# Mutating a minibinder against a DUF4130 domain-containing protein

The target is a DUF4130 domain-containing protein from Eubacteriales.

Target sequence: MIYIYDGTWDCFLTAIHHYYYDKQDVSNIESVLCYEPNLIDEYRTITTDVVKAKAVEEAMLHKISSESLENLQKCFFSEIEGREMWILKYIRLGFKIGSRIDSMLGDKTVLDVLIPARKVGIECHRMLGLLRFELLEGSIYYAKIQPDHNIISFISPHFKNRFADQNWIIHDTKRKIASLYNTKKMLLSYMDLSNIPELHSEELKFQALWKNYYKHIAIKNRINPKLQKNFMPKRYWKNLTEKKPD

Starting minibinder sequence: MSEEERRAARRLRRLMYRMRPIRRNMADELDEEELFAFIRLLEELYRRYGRKGLRIFFPEEEAKEVERFLEE

This is the structural model for those sequences.
């Protein structure tokens, strides 16, 4: 039996819940994005159940450790082929031995998760230092990234915490997803700017696009604009303007 | 907001729930005012660029459904 999930963390955790409670002989867990059906294999499509996903996540946290949960999440978001079964094997071992798994740094089942997790952590750390924003019309900072791993969810909270009073967008153009922050909410959205040739520069793409969206989603009593430039360190600025904010 | 505008926002939310998980999560995060503002943005993009404008925020298959939504 092959479990097919929608590619999300919650759907993957839902698949783990079914693995434990439905007692099926599961040979693989595959993303619908990578799945190619055939007439020989038996497949089960997993529908996300957030209650089941939360139950598994809490079991991992309390029966294994917070350190393991973080590494499993990073391994998942590495997007390395085969990671689903590496994670399942790790979870099986972790449920048997508890937090002792955190000291088993030479074990193959543990290393299969820790190596991808470390790659993600290194890229996140590097990206926090390398990311550069350009200032768009409407006092919106835009940064484009093309990471090897799916790191946007790991780095976005950092920028929300450090630049809470600034409007910004972090756009992963490889995956066509963006993190959008308007000083009140941070959300993930699909975003692909490649289909409109008239928007050749990144600034023009965002001026045409963002004027209406920002205007209509901005809060009525929004933040003092002068703080936006004073709180964004120059190391995060793309070198497209030499004007000082003072 | 008018009741008509609130109804349009709720219709878009229901449509987004049938799409990819990232759209479902976005539908959960936006309130009705924000969803209607998104409709206004989509209408302007569609007016200027047709379906290609909708493809900024929607893959081709989803953009076709949004196009039908806007034409209602």
């Amino acid at each position: 039996m092959i479990y097919i999930y929608d590619g999300t963390w919650d759907c993957f955790l839902t698949a783990i819940h079914h693995y434990y409670y439905d007692k099926q002989d599961v040979s693989n867990i595959e993303s619908v994005l990578c799945y190619e059906p055939n007439l020989i294999d038996e497949y089960r499509t997993i529908t996300t159940d957030v209650v089941k996903a939360k139950a598994v996540e809490e079991a991992m946290l309390h029966k294994i450790s917070s350190e393991s949960l973080e590494n499993l999440q990073k391994c998942f978001f590495s997007e390395i082929e085969g990671r689903e079964m590496w994670i399942l094997k790790y979870i099986r071992l972790g449920f048997k031995i508890g937090s002792r798994i955190d000291s088993m740094l030479g074990d193959k089942t543990v290393l299969d998760v820790l190596i991808p997790a470390r790659k993600v952590g290194i890229e996140c750390h590097r990206m926090l230092g390398l990311l550069r924003f350009e200032l768009l019309e409407g006092s919106i900072y835009y940064a484009k990234i093309q990471p090897d791993h799916n790191i946007i969810s790991f780095i976005s909270p950092h920028f929300k915490n450090r630049f809470a009073d600034q409007n910004w967008i972090i756009h992963d153009t490889k995956r066509k997803i963006a993190s959008l922050y308007n000083t009140k909410k941070m959300l993930l959205s699909y975003m692909d700017l490649s289909n409109i040739p008239e928007l050749h520069s990144e600034e023009l793409k965002f001026q045409a696009l963002w004027k209406n969206y920002y205007k209509h989603i901005a809060i009525k009593n929004r933040i003092n604009p002068k703080l936006q430039k004073n709180f964004m360190p120059k190391r995060y600025w793309k070198n497209l303007t030499e004007k000082k904010p003072d | 907001m008018s009741e008509e505008e609130r109804r349009a926002a709720r219709r878009l939310r229901r449509l987004m729930y049938r799409m990819r998980p990232i759209r479902r999560n976005m539908a959960d995060e936006l309130d009705e005012e924000e969803l209607f503002a998104f409709i206004r943005l989509l209408e302007e993009l569609y007016r200027r660029y047709g379906r290609k404008g909708l493809r900024i925020f929607f893959p081709e298959e989803e953009a076709k459904e949004v196009e039908r939504f806007l034409e209602e």

All structures here are modeled, and every effect on binding is a computed estimate that no experiment has tested.

## Candidate 1: E34K

Binder E34, in helix 3, forms a salt bridge with target K185 and rests against target I217. Compared with the starting design, our first parent sequence, does E34K improve predicted binding?

Prediction: No, binding declines sharply, and the parent sequence is kept.

K34 only grazes target I217, and the salt bridge is gone. Reversing the charge probably turns an attraction to target K185 into a repulsion.

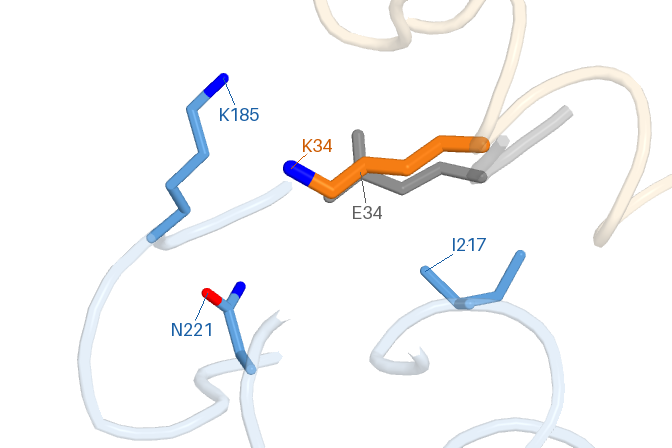
E34K is shown with the old side chain in gray, the new one in orange, and target K185, I217 and N221 in blue. Dashes in these pictures mark polar contacts in a single prediction; the description keeps to bonds found in a majority of the models.

## Candidate 2: E34L

Leucine replaces the same binder glutamate, the partner of target K185 and I217, with an uncharged, hydrophobic side chain. Which way does the modeled affinity move?

Prediction: Downward, so E34 stays.

L34 still lies against target I217 but cannot pair with K185. Taken together, the two mutations suggest that charge matters here: removing the negative charge is costly, and reversing it costs more.

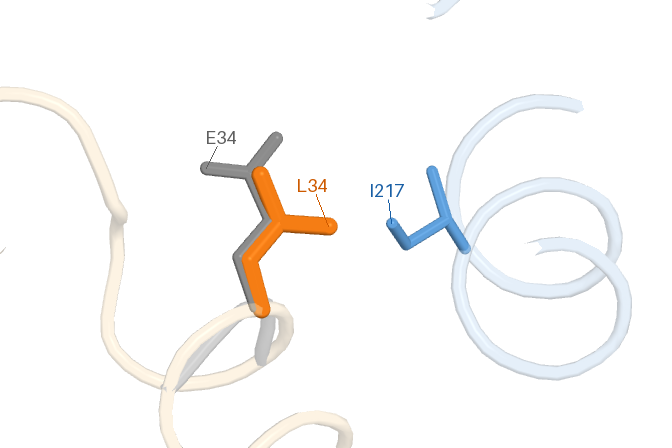
E34L appears beside target I217, with the old binder superimposed on the new pose.

## Candidate 3: N25Q

Binder N25, in helix 2, has no consistent contact with the target. True or false: lengthening its amide side chain with N25Q is expected to favor binding.

Prediction: True. N25Q becomes part of the parent sequence.

Q25 makes no lasting contact either, while binder R23 stops packing against target Y190 and binder F38 against target Y213. These contacts do not explain the gain. Glutamine generally suits helices better than asparagine does, so a steadier helix 2 is one possibility.

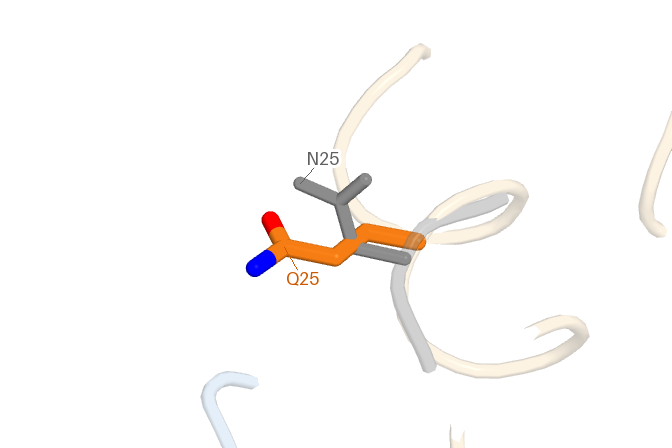
N25Q is shown with no target residue near enough to draw.

## Candidate 4: E29Q

Binder E29, in helix 2, makes a backbone hydrogen bond to target K185. What does E29Q, which keeps the shape but drops the charge, do to predicted affinity?

Prediction: It leaves affinity about the same, and the mutation is not kept.

Q29 retains the backbone bond and adds packing against target L187. Binder R23 meanwhile trades a hydrogen bond to target S189 for contact with Y190. The charge at position 29 seems dispensable, as suits a bond made through the backbone.

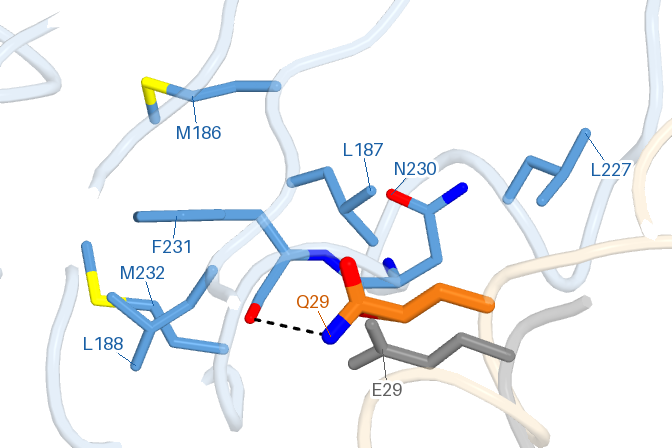
E29Q is shown among target residues including M186, L187, L188 and F231.

## Candidate 5: K52R

Binder K52, in helix 4, just brushes target N195. Does the K52R version improve on the parent sequence in modeled binding?

Prediction: No, the two are about on a par, and K52 remains.

R52 forms a hydrogen bond to the backbone of target N195 and a salt bridge with target E198. New polar contacts need not bring a net gain, perhaps because they must pay for displacing water and fixing a flexible side chain in place.

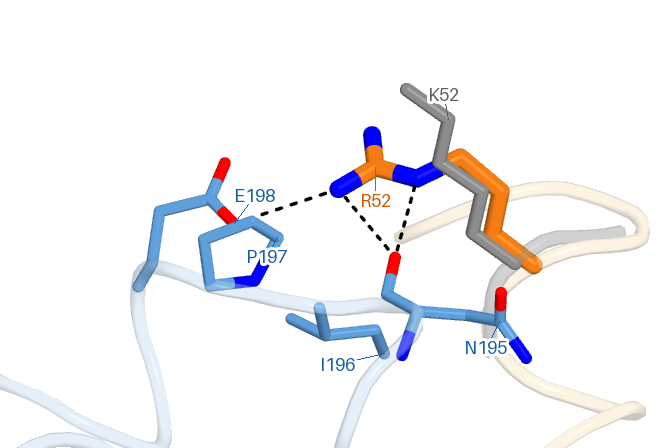
K52R is shown with target N195, I196, P197 and E198.

## Candidate 6: I56H

Binder I56, in helix 4, nestles against target L193, I196 and L209, and its backbone hydrogen-bonds to that of target D192. In which direction does I56H send the computed affinity?

Prediction: Steeply downward. The parent sequence keeps I56.

This candidate cannot be placed reliably on the target, so its contacts are unknown. A polar ring probably fits poorly among those aliphatic side chains, and it might disturb the backbone pairing too.

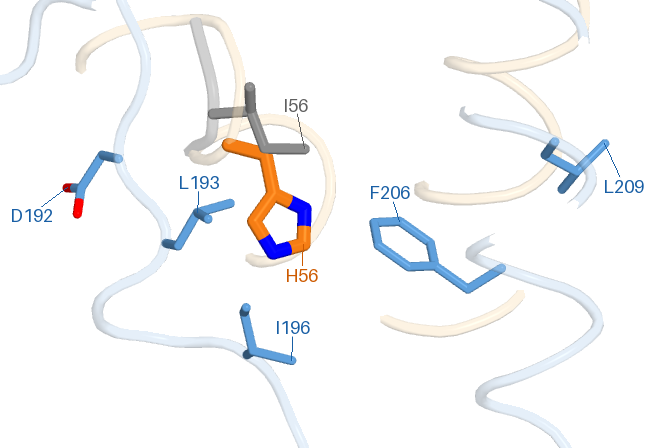
I56H is shown with target D192, L193, I196, F206 and L209.

## Candidate 7: Y49D

In the current parent sequence, binder Y49 of helix 3 lightly touches target L199 and K205. True or false: Y49D favors binding in the model.

Prediction: False; it disfavors binding, and Y49 stays.

D49 has no persistent contact with the target, not even with the positively charged K205. Aspartate may be too short to reach, and it lacks the ring that could cover nearby nonpolar surface.

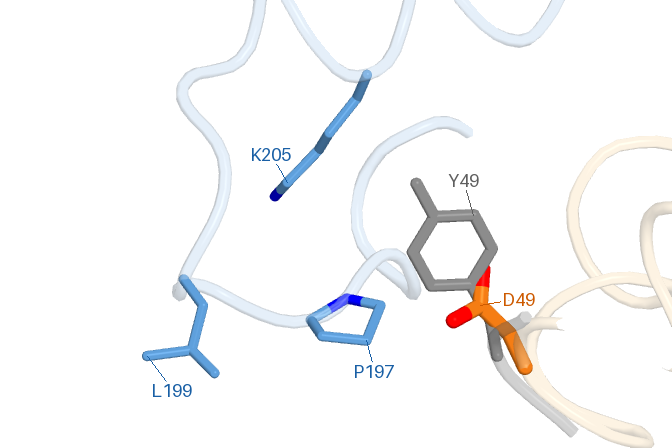
Y49D is shown near target P197, L199 and K205.

## Candidate 8: M26A

Binder M26, in helix 2, lies against L187 on a target strand. What does trimming it to alanine do to the expected affinity?

Prediction: It lowers it, so M26 is retained.

A26 scarcely reaches target L187. Methionine's long, nonpolar side chain likely fills a space between helix and strand that a methyl group leaves open.

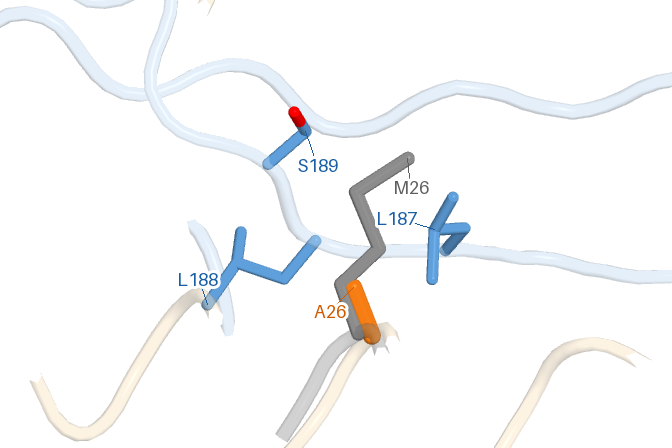
M26A is shown with target L187, L188 and S189.

## Candidate 9: E29H

Binder E29, with its backbone hydrogen bond to target K185, now becomes histidine. Is predicted binding better than for the parent sequence?

Prediction: No, it declines, and E29 stays.

H29 keeps the backbone bond, and binder R23 again switches from target S189 to Y190. E29Q also loses the charge and shows that switch without a penalty, so neither is a likely cause alone. The ring may fit less well, and it lacks glutamine's packing against target L187.

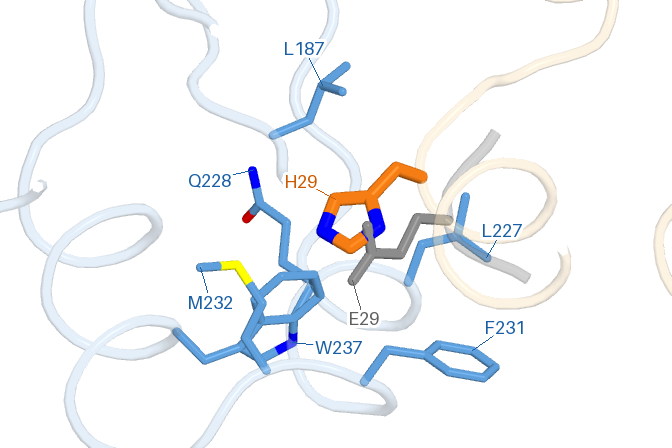
E29H is shown among target residues including L187, L227, F231 and W237.

## Candidate 10: R55H

Binder R55, in helix 4, leans on target N195. Where does the modeled affinity go with R55H?

Prediction: Down, and the parent sequence is unchanged.

H55 still meets target N195, and binder E33 gains a salt bridge with target K220. The contacts offer no clear reason for the decline, though arginine's reach, charge or preference for helices could matter.

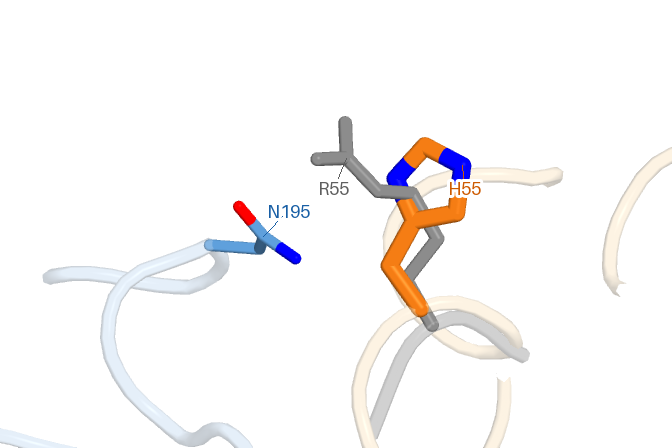
R55H is shown beside target N195.

## Candidate 11: F38I

Binder F38, in helix 3, sits against target I217 in the parent sequence. True or false: the smaller, branched side chain of F38I is predicted to favor binding.

Prediction: False; it weakens binding, so F38 is kept.

I38 has no stable contact with the target. In helix 2, binder I22 loses target I177 and Y190, and binder M26 loses target L187. A new salt bridge from binder E33 to target K220 does not make up the difference. The phenylalanine may therefore help position both helices.

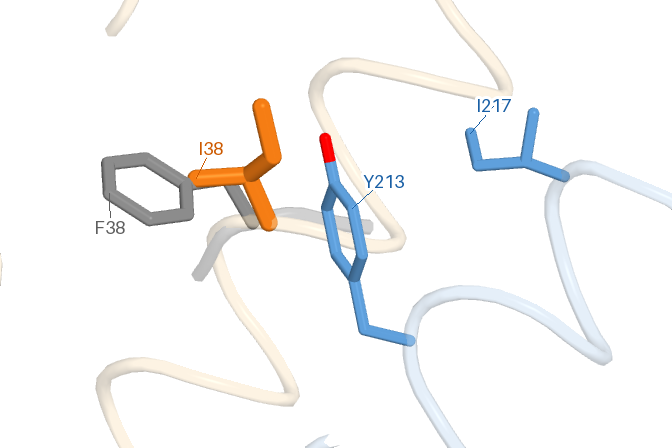
F38I is shown with target Y213 and I217.

## Candidate 12: F58L

Binder F58, in the loop after helix 4, makes only glancing contact with target Y190. How does F58L affect the computed affinity?

Prediction: It reduces it, and the mutation is dropped.

L58 touches target Y190 just as lightly. Binder R40 gains packing against target H216, while binder R23 loses its hydrogen bond to target S189. With so little change at the mutated site, the effect may be indirect, perhaps through the ring's support of the binder's own shape.

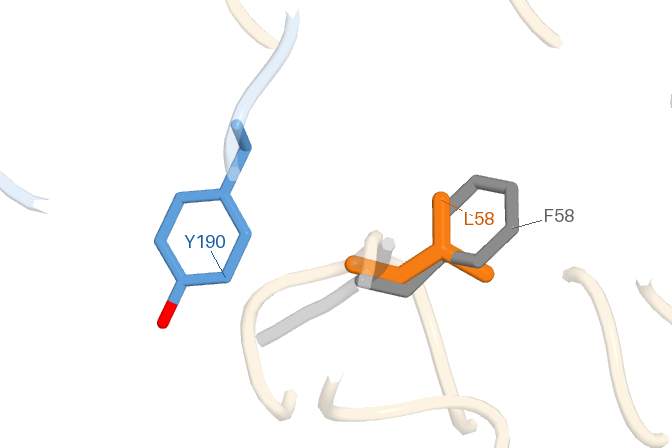
F58L is shown next to target Y190.

## Candidate 13: R23H

Binder R23, in helix 2, donates a hydrogen bond to target S189. Does the R23H version show improved binding in the model?

Prediction: Yes, by a large margin. R23H joins N25Q in the parent sequence.

H23 gives up that bond and packs against target Y190. A compact ring plausibly makes a better partner for the tyrosine than a long, flexible arginine. R23 also reaches Y190 in some earlier designs, so the nature of the contact seems to matter more than its mere presence.

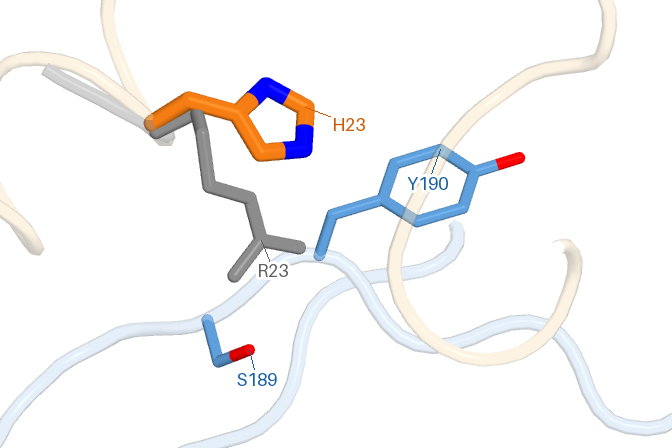
R23H is shown with target S189 and Y190.

## Candidate 14: F58R

In the new parent sequence, binder F58 still skims target Y190. Which way does predicted affinity shift with F58R?

Prediction: Far downward, so F58 stays.

No dependable bound arrangement emerges, which leaves the new contacts uncertain. Since leucine is harmful here and charged arginine more so, the position probably needs a bulky hydrophobic group, possibly to organize the loop.

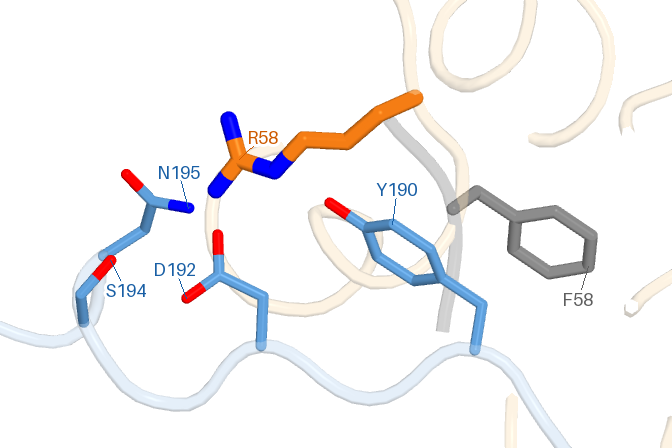
F58R is overlaid on the earlier design's pose, with target Y190, D192, S194 and N195.

## Candidate 15: E44L

Binder E44, in helix 3, rests on target N212. True or false: relative to the parent sequence, E44L is expected to favor binding.

Prediction: False; binding is essentially unaffected, and E44 remains.

L44 lies against target N212 much as glutamate does. That contact apparently needs no charge, and a polar asparagine may offer little reward for added hydrophobicity.

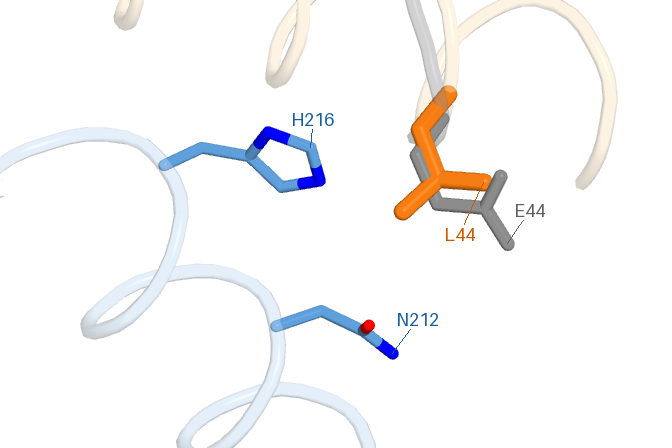
E44L is shown with target N212 and H216.

## Candidate 16: E44Q

Glutamine puts a neutral amide in place of the carboxylate of binder E44, which packs against target N212. What does E44Q do to the modeled affinity?

Prediction: It leaves it roughly unchanged, and the mutation is not adopted.

Q44 forms a hydrogen bond with target N212, which may simply replace one to water. Acid, amide and hydrocarbon all fare alike here, suggesting a tolerant position.

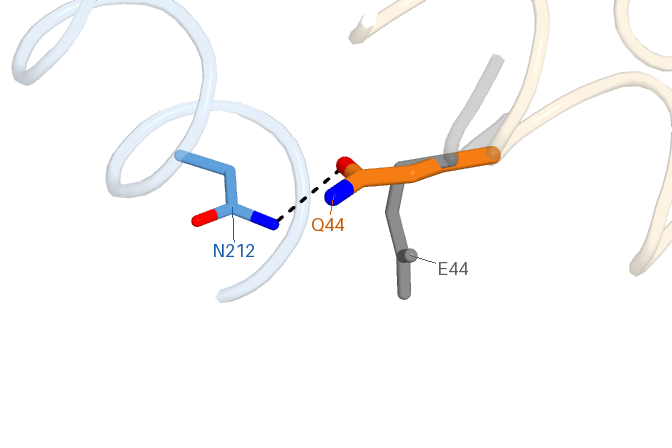
E44Q is shown beside target N212.

## The final design: N25Q and R23H

The best design overall carries N25Q and R23H. It is predicted to bind far better than the starting design, and its interface is modeled with confidence.

Final sequence: MSEEERRAARRLRRLMYRMRPIHRQMADELDEEELFAFIRLLEELYRRYGRKGLRIFFPEEEAKEVERFLEE

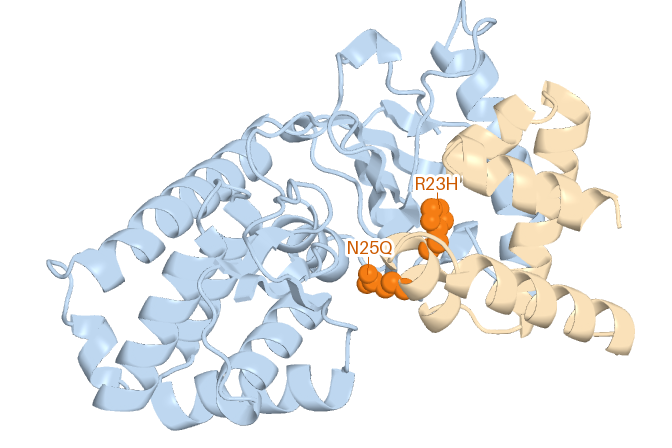
The whole final complex is shown with the target in pale blue, the binder in pale orange, and the side chains of N25Q and R23H as orange spheres.

## What this target wants from a binder

Along the target's strands, the predictions favor close packing from binder helix 2: histidine at 23 against target Y190 and a long nonpolar side chain at 26 against target L187. Binder I22 also packs here, though no candidate tests it. Glutamine is preferred to asparagine at 25, possibly for the helix's sake.

Toward the target's helical face and adjoining loop, they favor an acid at binder position 34 to pair with target K185, and an aliphatic side chain at 56 against target L193 and I196. They also favor keeping binder F38, Y49, R55 and F58, although their direct contacts are modest.

The changes to avoid, according to the models, are a positive charge at binder position 34 or 58 and histidine at 56, followed by leucine at 34, histidine at 29 or 55, and the smaller side chains tried at 26, 38, 49 and 58. Extra polar contacts at 44 and 52 are tolerated but bring no clear predicted gain.